Reading a nanobody's interface with a nuclear transport factor 2 family protein

The surface this nanobody covers is a stretch of helix and the neighboring edge of a beta sheet on a nuclear transport factor 2 family protein from Micrococcales. None of these binders has been made or assayed, so every structure and outcome is a computed prediction.

Target: MTTTRTPEEVFAHHGQTLGGEDLEGIISDYADDAILIVQGKVYRGKDGARQVFIQLLSDVPQAQWELETVFADDVLYLGWKATGGGRKVENGVDTFIFADGMIRVQTVVYTVQPA

Starting nanobody: EVQLVESGGGLVQPGGSLRLSCAASGRSLSSFTMAWFRQAPGQEREFVAGIRWSDGSTLYADSVRGRFTNSRDNSKNTLYLQMNSLRAEDTAVYYCAATNFYSRSFNTFAAFLRYWGQGTLVTVSS

Folding the sequences together gives this model.
Amino acid sequence: MTTTRTPEEVFAHHGQTLGGEDLEGIISDYADDAILIVQGKVYRGKDGARQVFIQLLSDVPQAQWELETVFADDVLYLGWKATGGGRKVENGVDTFIFADGMIRVQTVVYTVQPA
Amino acid sequence: EVQLVESGGGLVQPGGSLRLSCAASGRSLSSFTMAWFRQAPGQEREFVAGIRWSDGSTLYADSVRGRFTNSRDNSKNTLYLQMNSLRAEDTAVYYCAATNFYSRSFNTFAAFLRYWGQGTLVTVSS
Repeated sequence: MTTTRTPEEVFAHHGQTLGGEDLEGIISDYADDAILIVQGKVYRGKDGARQVFIQLLSDVPQAQWELETVFADDVLYLGWKATGGGRKVENGVDTFIFADGMIRVQTVVYTVQPA
Repeated sequence: EVQLVESGGGLVQPGGSLRLSCAASGRSLSSFTMAWFRQAPGQEREFVAGIRWSDGSTLYADSVRGRFTNSRDNSKNTLYLQMNSLRAEDTAVYYCAATNFYSRSFNTFAAFLRYWGQGTLVTVSS
């Protein structure tokens, strides 16, 4: 039995911590050398992830999420919608690359609209 | 923080009906997807029915489709499960659960259930 989380296990934890707005829990899934590219801007490591999720949780606080996932080996394509705080996202798209039980690369695009 | 409390369980004869309630406190359910699970002695916990609070979209396990109906009352912050045509195999502790995630894939949705009630016992016996 391996002790390394699978991509699916990492993503399940990511969803649990995001849904609970647990910023430290969210960040714990990111590798120290992670790369996040959000709206074309680069964020690095756990500090970069912190900046990204502070912004996302501010954009759609206490959100209800709708997800569509496609896993292929260590890659996840995620389509998502969110509604919270009188705002919505209908066009969220992420790609994740996992390594060693952590999120190593993530790209994100989304547009915030009035709900 | 959400707390969920189930009620309405009891002893009922085969073919009978029962309505379970799940009252939520702490937060409005408007951003939540709710589900019923059940667990018979010695069995794994089993999905029964789910409902997305915002639009009433429902899912049912095949074993209960056509017999059980989810519904909600926004003003009381309460989820209901109407159980009709009950059978001995419906005997179980029924749990209410909640998440702020939705997916048409049950496995994705179930992985994100965050809040659970303590359960209410339903016994179907002659």

Numbering runs sequentially along each chain, not by an antibody scheme. The target's helix carries F11, A12, G15, Q16, G19 and G20, and its strands carry Q64 to T69 and F71. The binder engages them mainly through CDR3, while its R52 in CDR2 forms a salt bridge with target E66. Each trial makes replacements in the binder and is compared with the parent sequence, the best design so far.

Problem 1. Binder Y102 pairs its backbone with target W65 and L67 and rests against E66. Binder R104 grazes E68, and R114 lies against G20 and hydrogen-bonds to the Q16 backbone. What do Y102T, R104K and R114H do?

Solution. Predicted affinity falls, and the model cannot place the binder reliably. Losing the ring over E66 may matter, but the replacements cannot be judged separately.

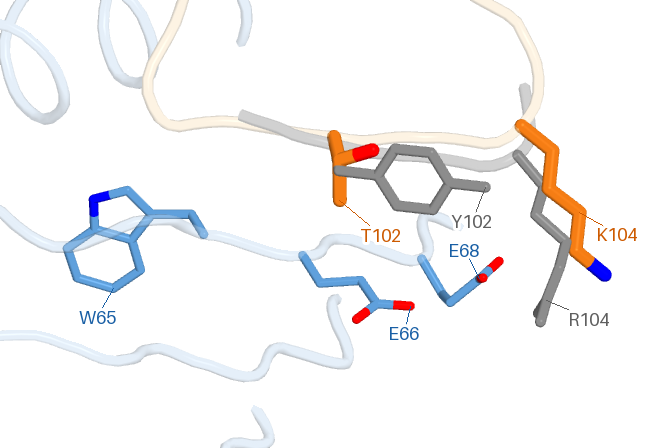
Y102T and R104K near target W65, E66 and E68, with old side chains gray, new ones orange and target residues blue. Throughout, dashed lines are the polar contacts of just the one model drawn; some don't hold up in repeat predictions, and the text doesn't count them.

Problem 2. Binder Y102 lies on target E66, and the backbone of L113 hydrogen-bonds to target Q16. How does Y102F with L113K fare?

Solution. The pair lowers predicted affinity and leaves the pose uncertain. Either the missing hydroxyl or the added charge could be responsible.

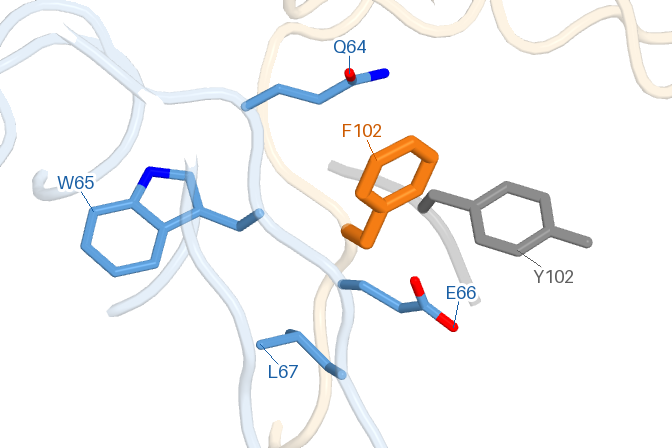
Y102F overlaid on the parent's pose, beside target Q64, W65, E66 and L67.

Problem 3. Binder T33 brushes target Q64. N100 hydrogen-bonds to the backbones of target G19, A63 and W65, and F101 nestles among G15, G19, W65 and L67. What follows from T33S, N100T and F101L?

Solution. Predicted affinity falls, with no dependable pose. Glycines leave room against a helix, and leucine may fill it less well than a flat ring. Threonine may also miss the bonds of asparagine's amide.

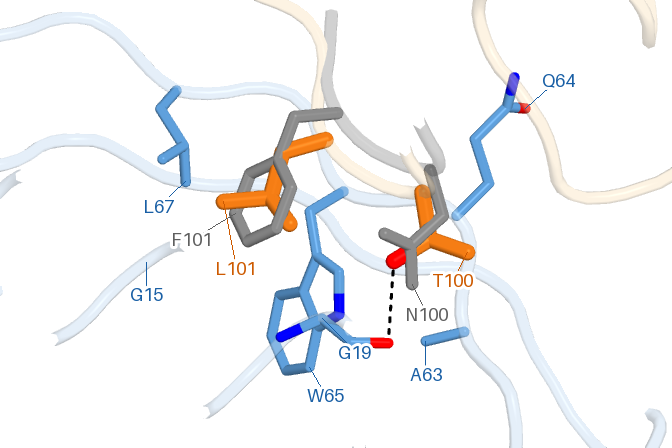
F101L and N100T among target G15, G19, A63, Q64, W65 and L67.

Problem 4. Binder S54, in CDR2, only skims target Q64. What happens with S54D alone?

Solution. A fall in predicted affinity comes with an unresolved pose. So light a contact explains little, though a negative charge may be unwelcome near a strand bearing E66 and E68.

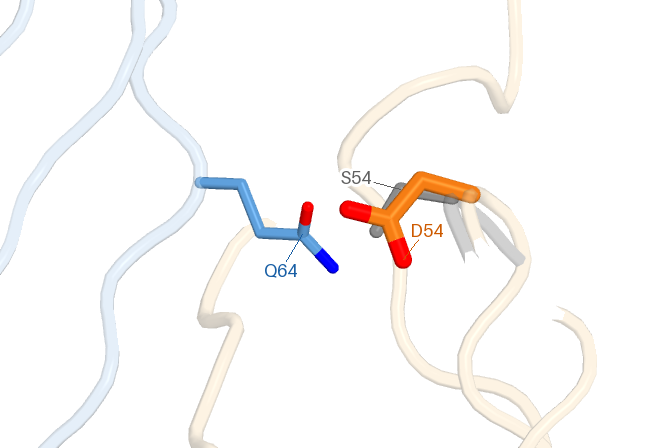
S54D overlaid on the parent's pose, beside target Q64.

Problem 5. Binder F32, like S54, just reaches target Q64. What if F32N accompanies S54D?

Solution. Predicted affinity falls and the placement is again uncertain. F32N does not rescue the aspartate, and its own effect is unknown.

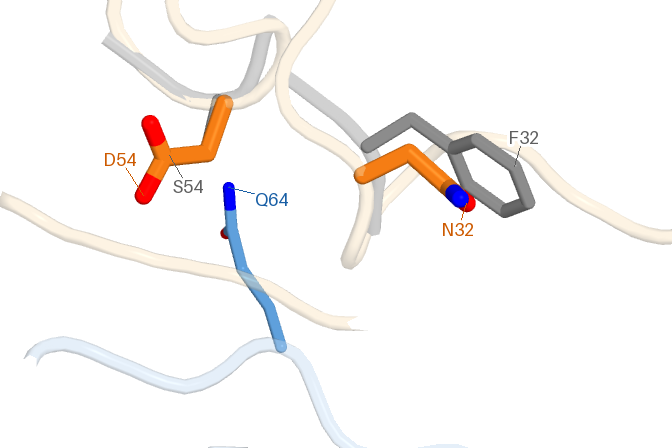
S54D and F32N overlaid on the parent's pose, near target Q64.

Problem 6. Binder Y102 sits along the target's strand edge, its ring against E66. What does Y102W do?

Solution. Predicted affinity rises sharply, and this becomes the parent sequence. Tryptophan keeps the backbone bonds to W65 and L67 and the contact with E66. With the partners unchanged, the likely gain is that its broader ring covers more of the glutamate side chain.

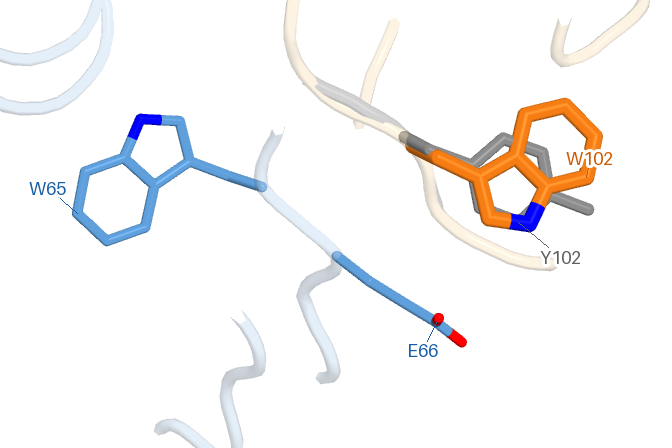
Y102W beside target W65 and E66.

Problem 7. Binder W102 now lies over target E66. How does W102F compare?

Solution. It brings predicted affinity down, so tryptophan stays. Phenylalanine keeps the same backbone pairing and still meets E66, which suggests that ring size, or the indole's polar NH, makes the difference.

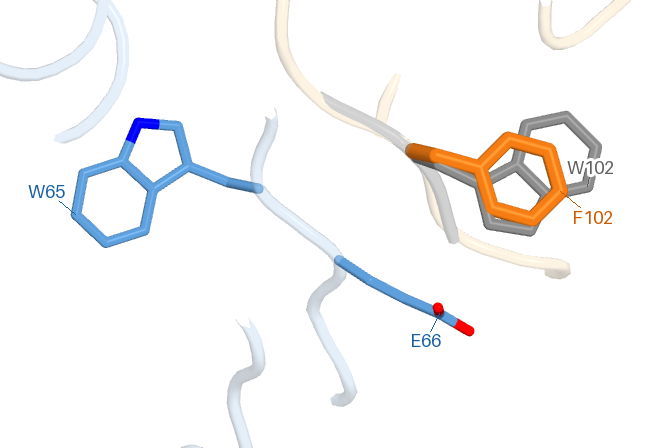
W102F beside target W65 and E66.

Problem 8. Binder S31 grazes target Q64, S105 has no lasting contact, and T108 lightly touches L67 and T69. What comes of S31T, S105D and T108I?

Solution. Predicted affinity rises, and all three enter the parent sequence. The T31 backbone hydrogen-bonds to Q64, I108 settles against L67, E68 and T69, and D105 has no steady partner. Extra nonpolar contact with the strand is a plausible cause, though no replacement is tested alone.

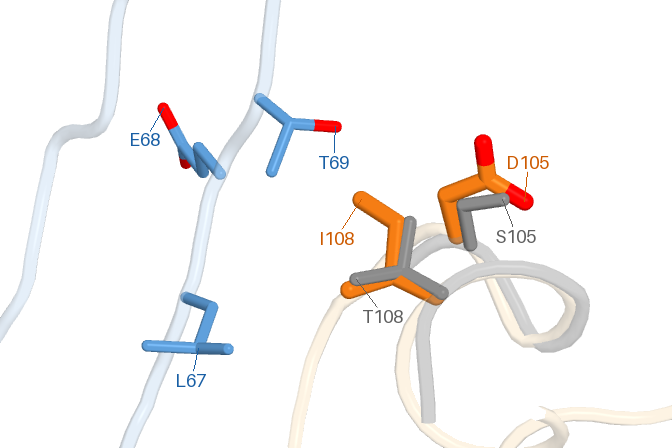
T108I and S105D near target L67, E68 and T69.

Problem 9. Binder T33 is at the fringe of target Q64, N100 bonds to backbone at G19, A63 and W65, and F101 sits between helix and strand. What do T33A, N100F and F101M do?

Solution. Predicted affinity falls. F100 keeps the backbone pairing with W65 and leans on G19, but cannot make the amide's bonds to G19 and A63. M101 reaches target L18 and leaves G19, while A33 still grazes Q64. Elsewhere, binder T31 loses Q64 and I108 loses L67, though L113 regains a bond to Q16. The lost hydrogen bonds probably contribute to the fall.

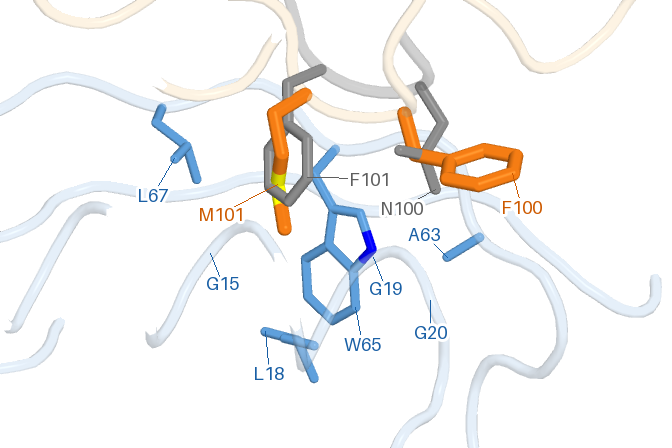
F101M and N100F among target G15, L18, G19, G20, A63, W65 and L67.

Problem 10. Binder F112 covers target F11, A12, G15 and L67, while L113 only brushes Q16 in the current parent. What about F112L with L113M?

Solution. Up goes predicted affinity, and both join the parent sequence. L112 covers just A12 and G15, and the M113 backbone bonds to Q16. Binder I108 shifts from L67 to F11 and F71, and D105 gains a hydrogen bond to T69, while S103 and R114 lose their bonds to the target backbone. The smaller leucine may let the loop resettle, opening the aromatic patch to I108.

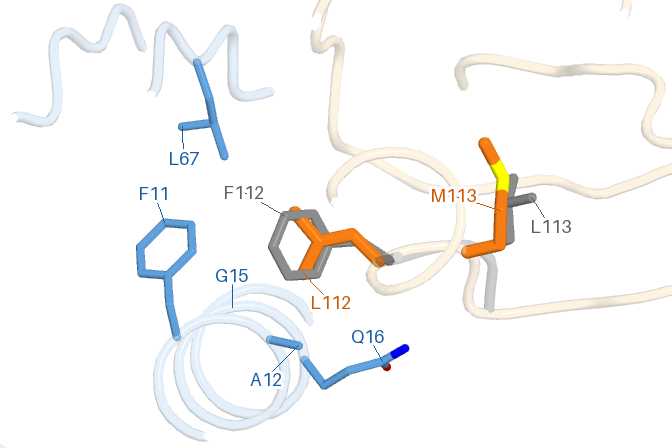
F112L and L113M near target F11, A12, G15, Q16 and L67.

Problem 11. Binder F101 fills the space by target G15, G19, W65 and L67. R104 skims L67 and E68, and R114 skims Q16, G19 and G20. What do F101G, R104H and R114S do?

Solution. Predicted affinity falls steeply, and no reliable pose emerges. Glycine would leave the space between helix and strand empty, the likeliest cause, although both arginines change too.

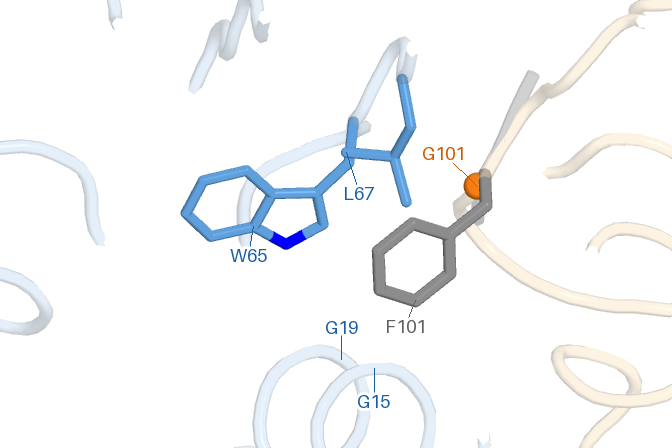
F101G among target G15, G19, W65 and L67.

Problem 12. Binder N100 bonds to the target backbone, F101 lies against both helix and strand, and R104 is marginal. How do N100L, F101V and R104F fare?

Solution. The fall in predicted affinity is large, with the pose undetermined. Leucine has no polar group for G19 and A63, and valine is probably too short to stand in for the ring.

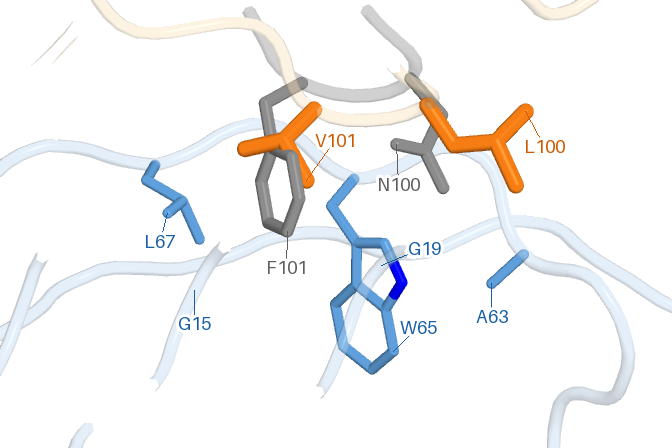
F101V and N100L among target G15, G19, A63, W65 and L67.

Problem 13. Binder S103 grazes target L67, I108 rests on F11 and F71, and L112 on A12 and G15. What follows from S103N, I108V and L112G?

Solution. Predicted affinity falls a long way, and the binder has no trustworthy placement. Trimming neighboring nonpolar side chains together probably uncovers this greasy patch, though S103N may contribute.

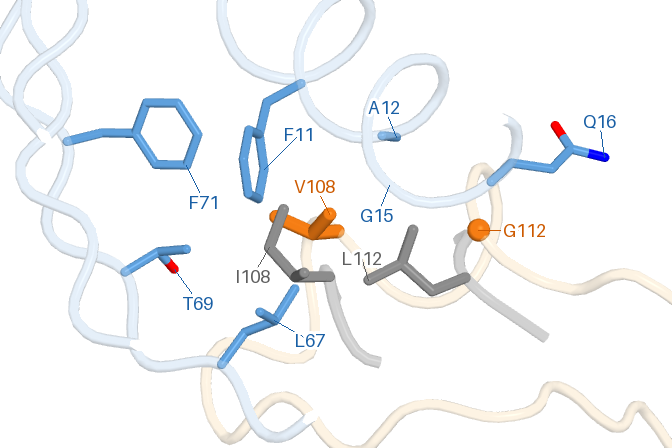
L112G and I108V near target F11, A12, G15, Q16, L67, T69 and F71.

Problem 14. Binder F32 makes only glancing contact with target Q64. What does F32Y do?

Solution. Predicted affinity holds about level, and the parent sequence stays. Tyrosine touches Q64 just as lightly, so its hydroxyl appears to add nothing.

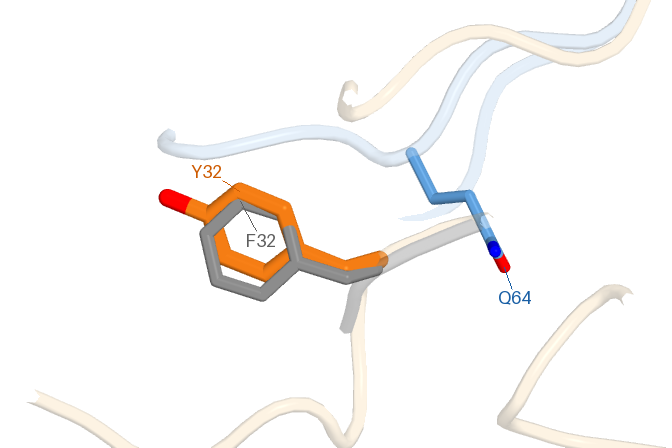
F32Y near target Q64.

Problem 15. Binder D105 hydrogen-bonds to target T69. What is the effect of D105A?

Solution. Predicted affinity falls. Alanine only brushes T69 and cannot accept a bond from its hydroxyl, which suggests that the aspartate is useful in this parent.

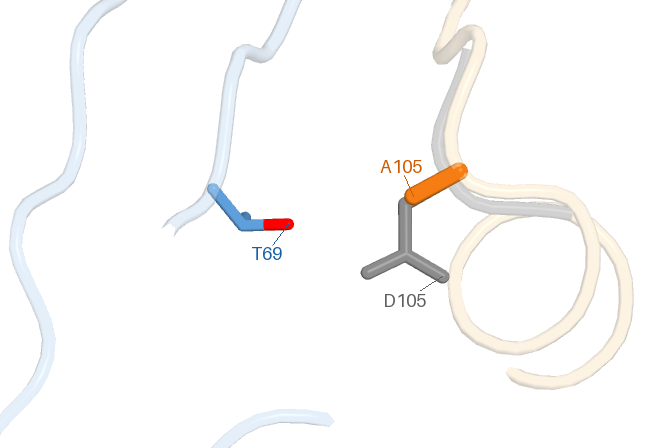
D105A beside target T69.

Problem 16. Binder M34 has no steady target contact, W102 lies over target E66, and L112 meets A12 and G15. What do M34T, W102K and L112F do?

Solution. Together they cause a large fall in predicted affinity and leave the pose unsettled. Lysine could in principle pair with E66, but it lacks the broad ring. Phenylalanine may also crowd I108, and M34T may disturb the nanobody's core.

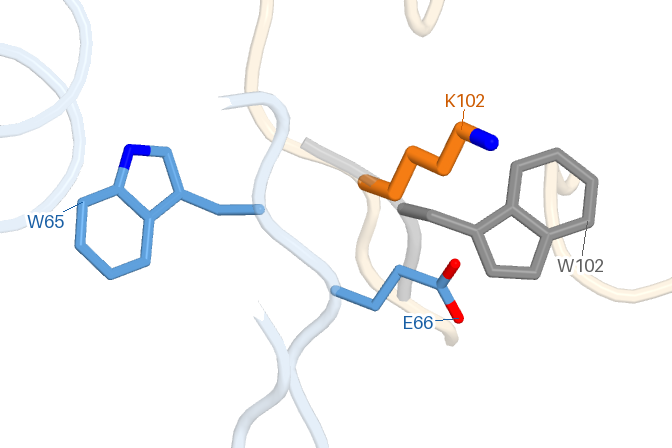
W102K beside target W65 and E66.

The best design comes from trial 10 and carries S31T, Y102W, S105D, T108I, F112L and L113M. Its predicted affinity is far above the start, and its interface is modelled with confidence.

Final nanobody: EVQLVESGGGLVQPGGSLRLSCAASGRSLSTFTMAWFRQAPGQEREFVAGIRWSDGSTLYADSVRGRFTNSRDNSKNTLYLQMNSLRAEDTAVYYCAATNFWSRDFNIFAALMRYWGQGTLVTVSS

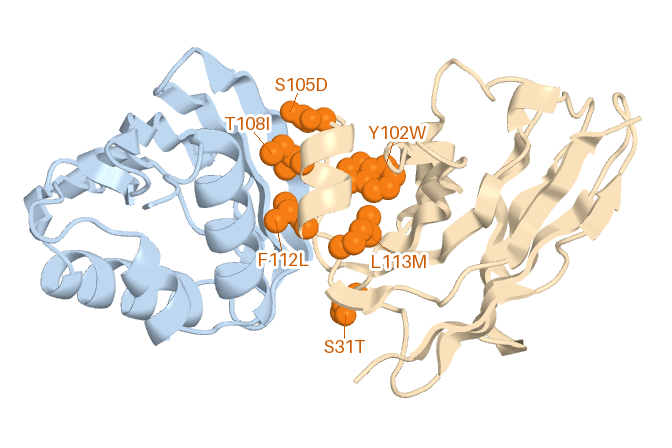
The final complex, with the target pale blue, the binder pale orange and side chains that differ from the start as orange spheres.

The predictions favor a CDR3 that pairs its backbone with target W65 and L67 while covering the adjacent helix. The clearest preference is for tryptophan at binder position 102, over target E66. They also favor keeping N100 for its bonds to the target backbone and F101 for the space beside G15 and G19, although those positions changed only in combinations.

Farther along the binder loop, the favored arrangement has mid-sized nonpolar side chains, I108 on target F11 and F71 and L112 on A12 and G15, with D105 bonding to T69. The backbones of binder A111 and M113 hold target Q16, and in CDR2, R52 pairs with E66 and S54 bonds to Q64. The predictions argue against aspartate at binder position 54, a smaller ring at 102, alanine at 105, and combinations that remove the amide at 100 or shrink the side chains at 101, or at 108 and 112 together.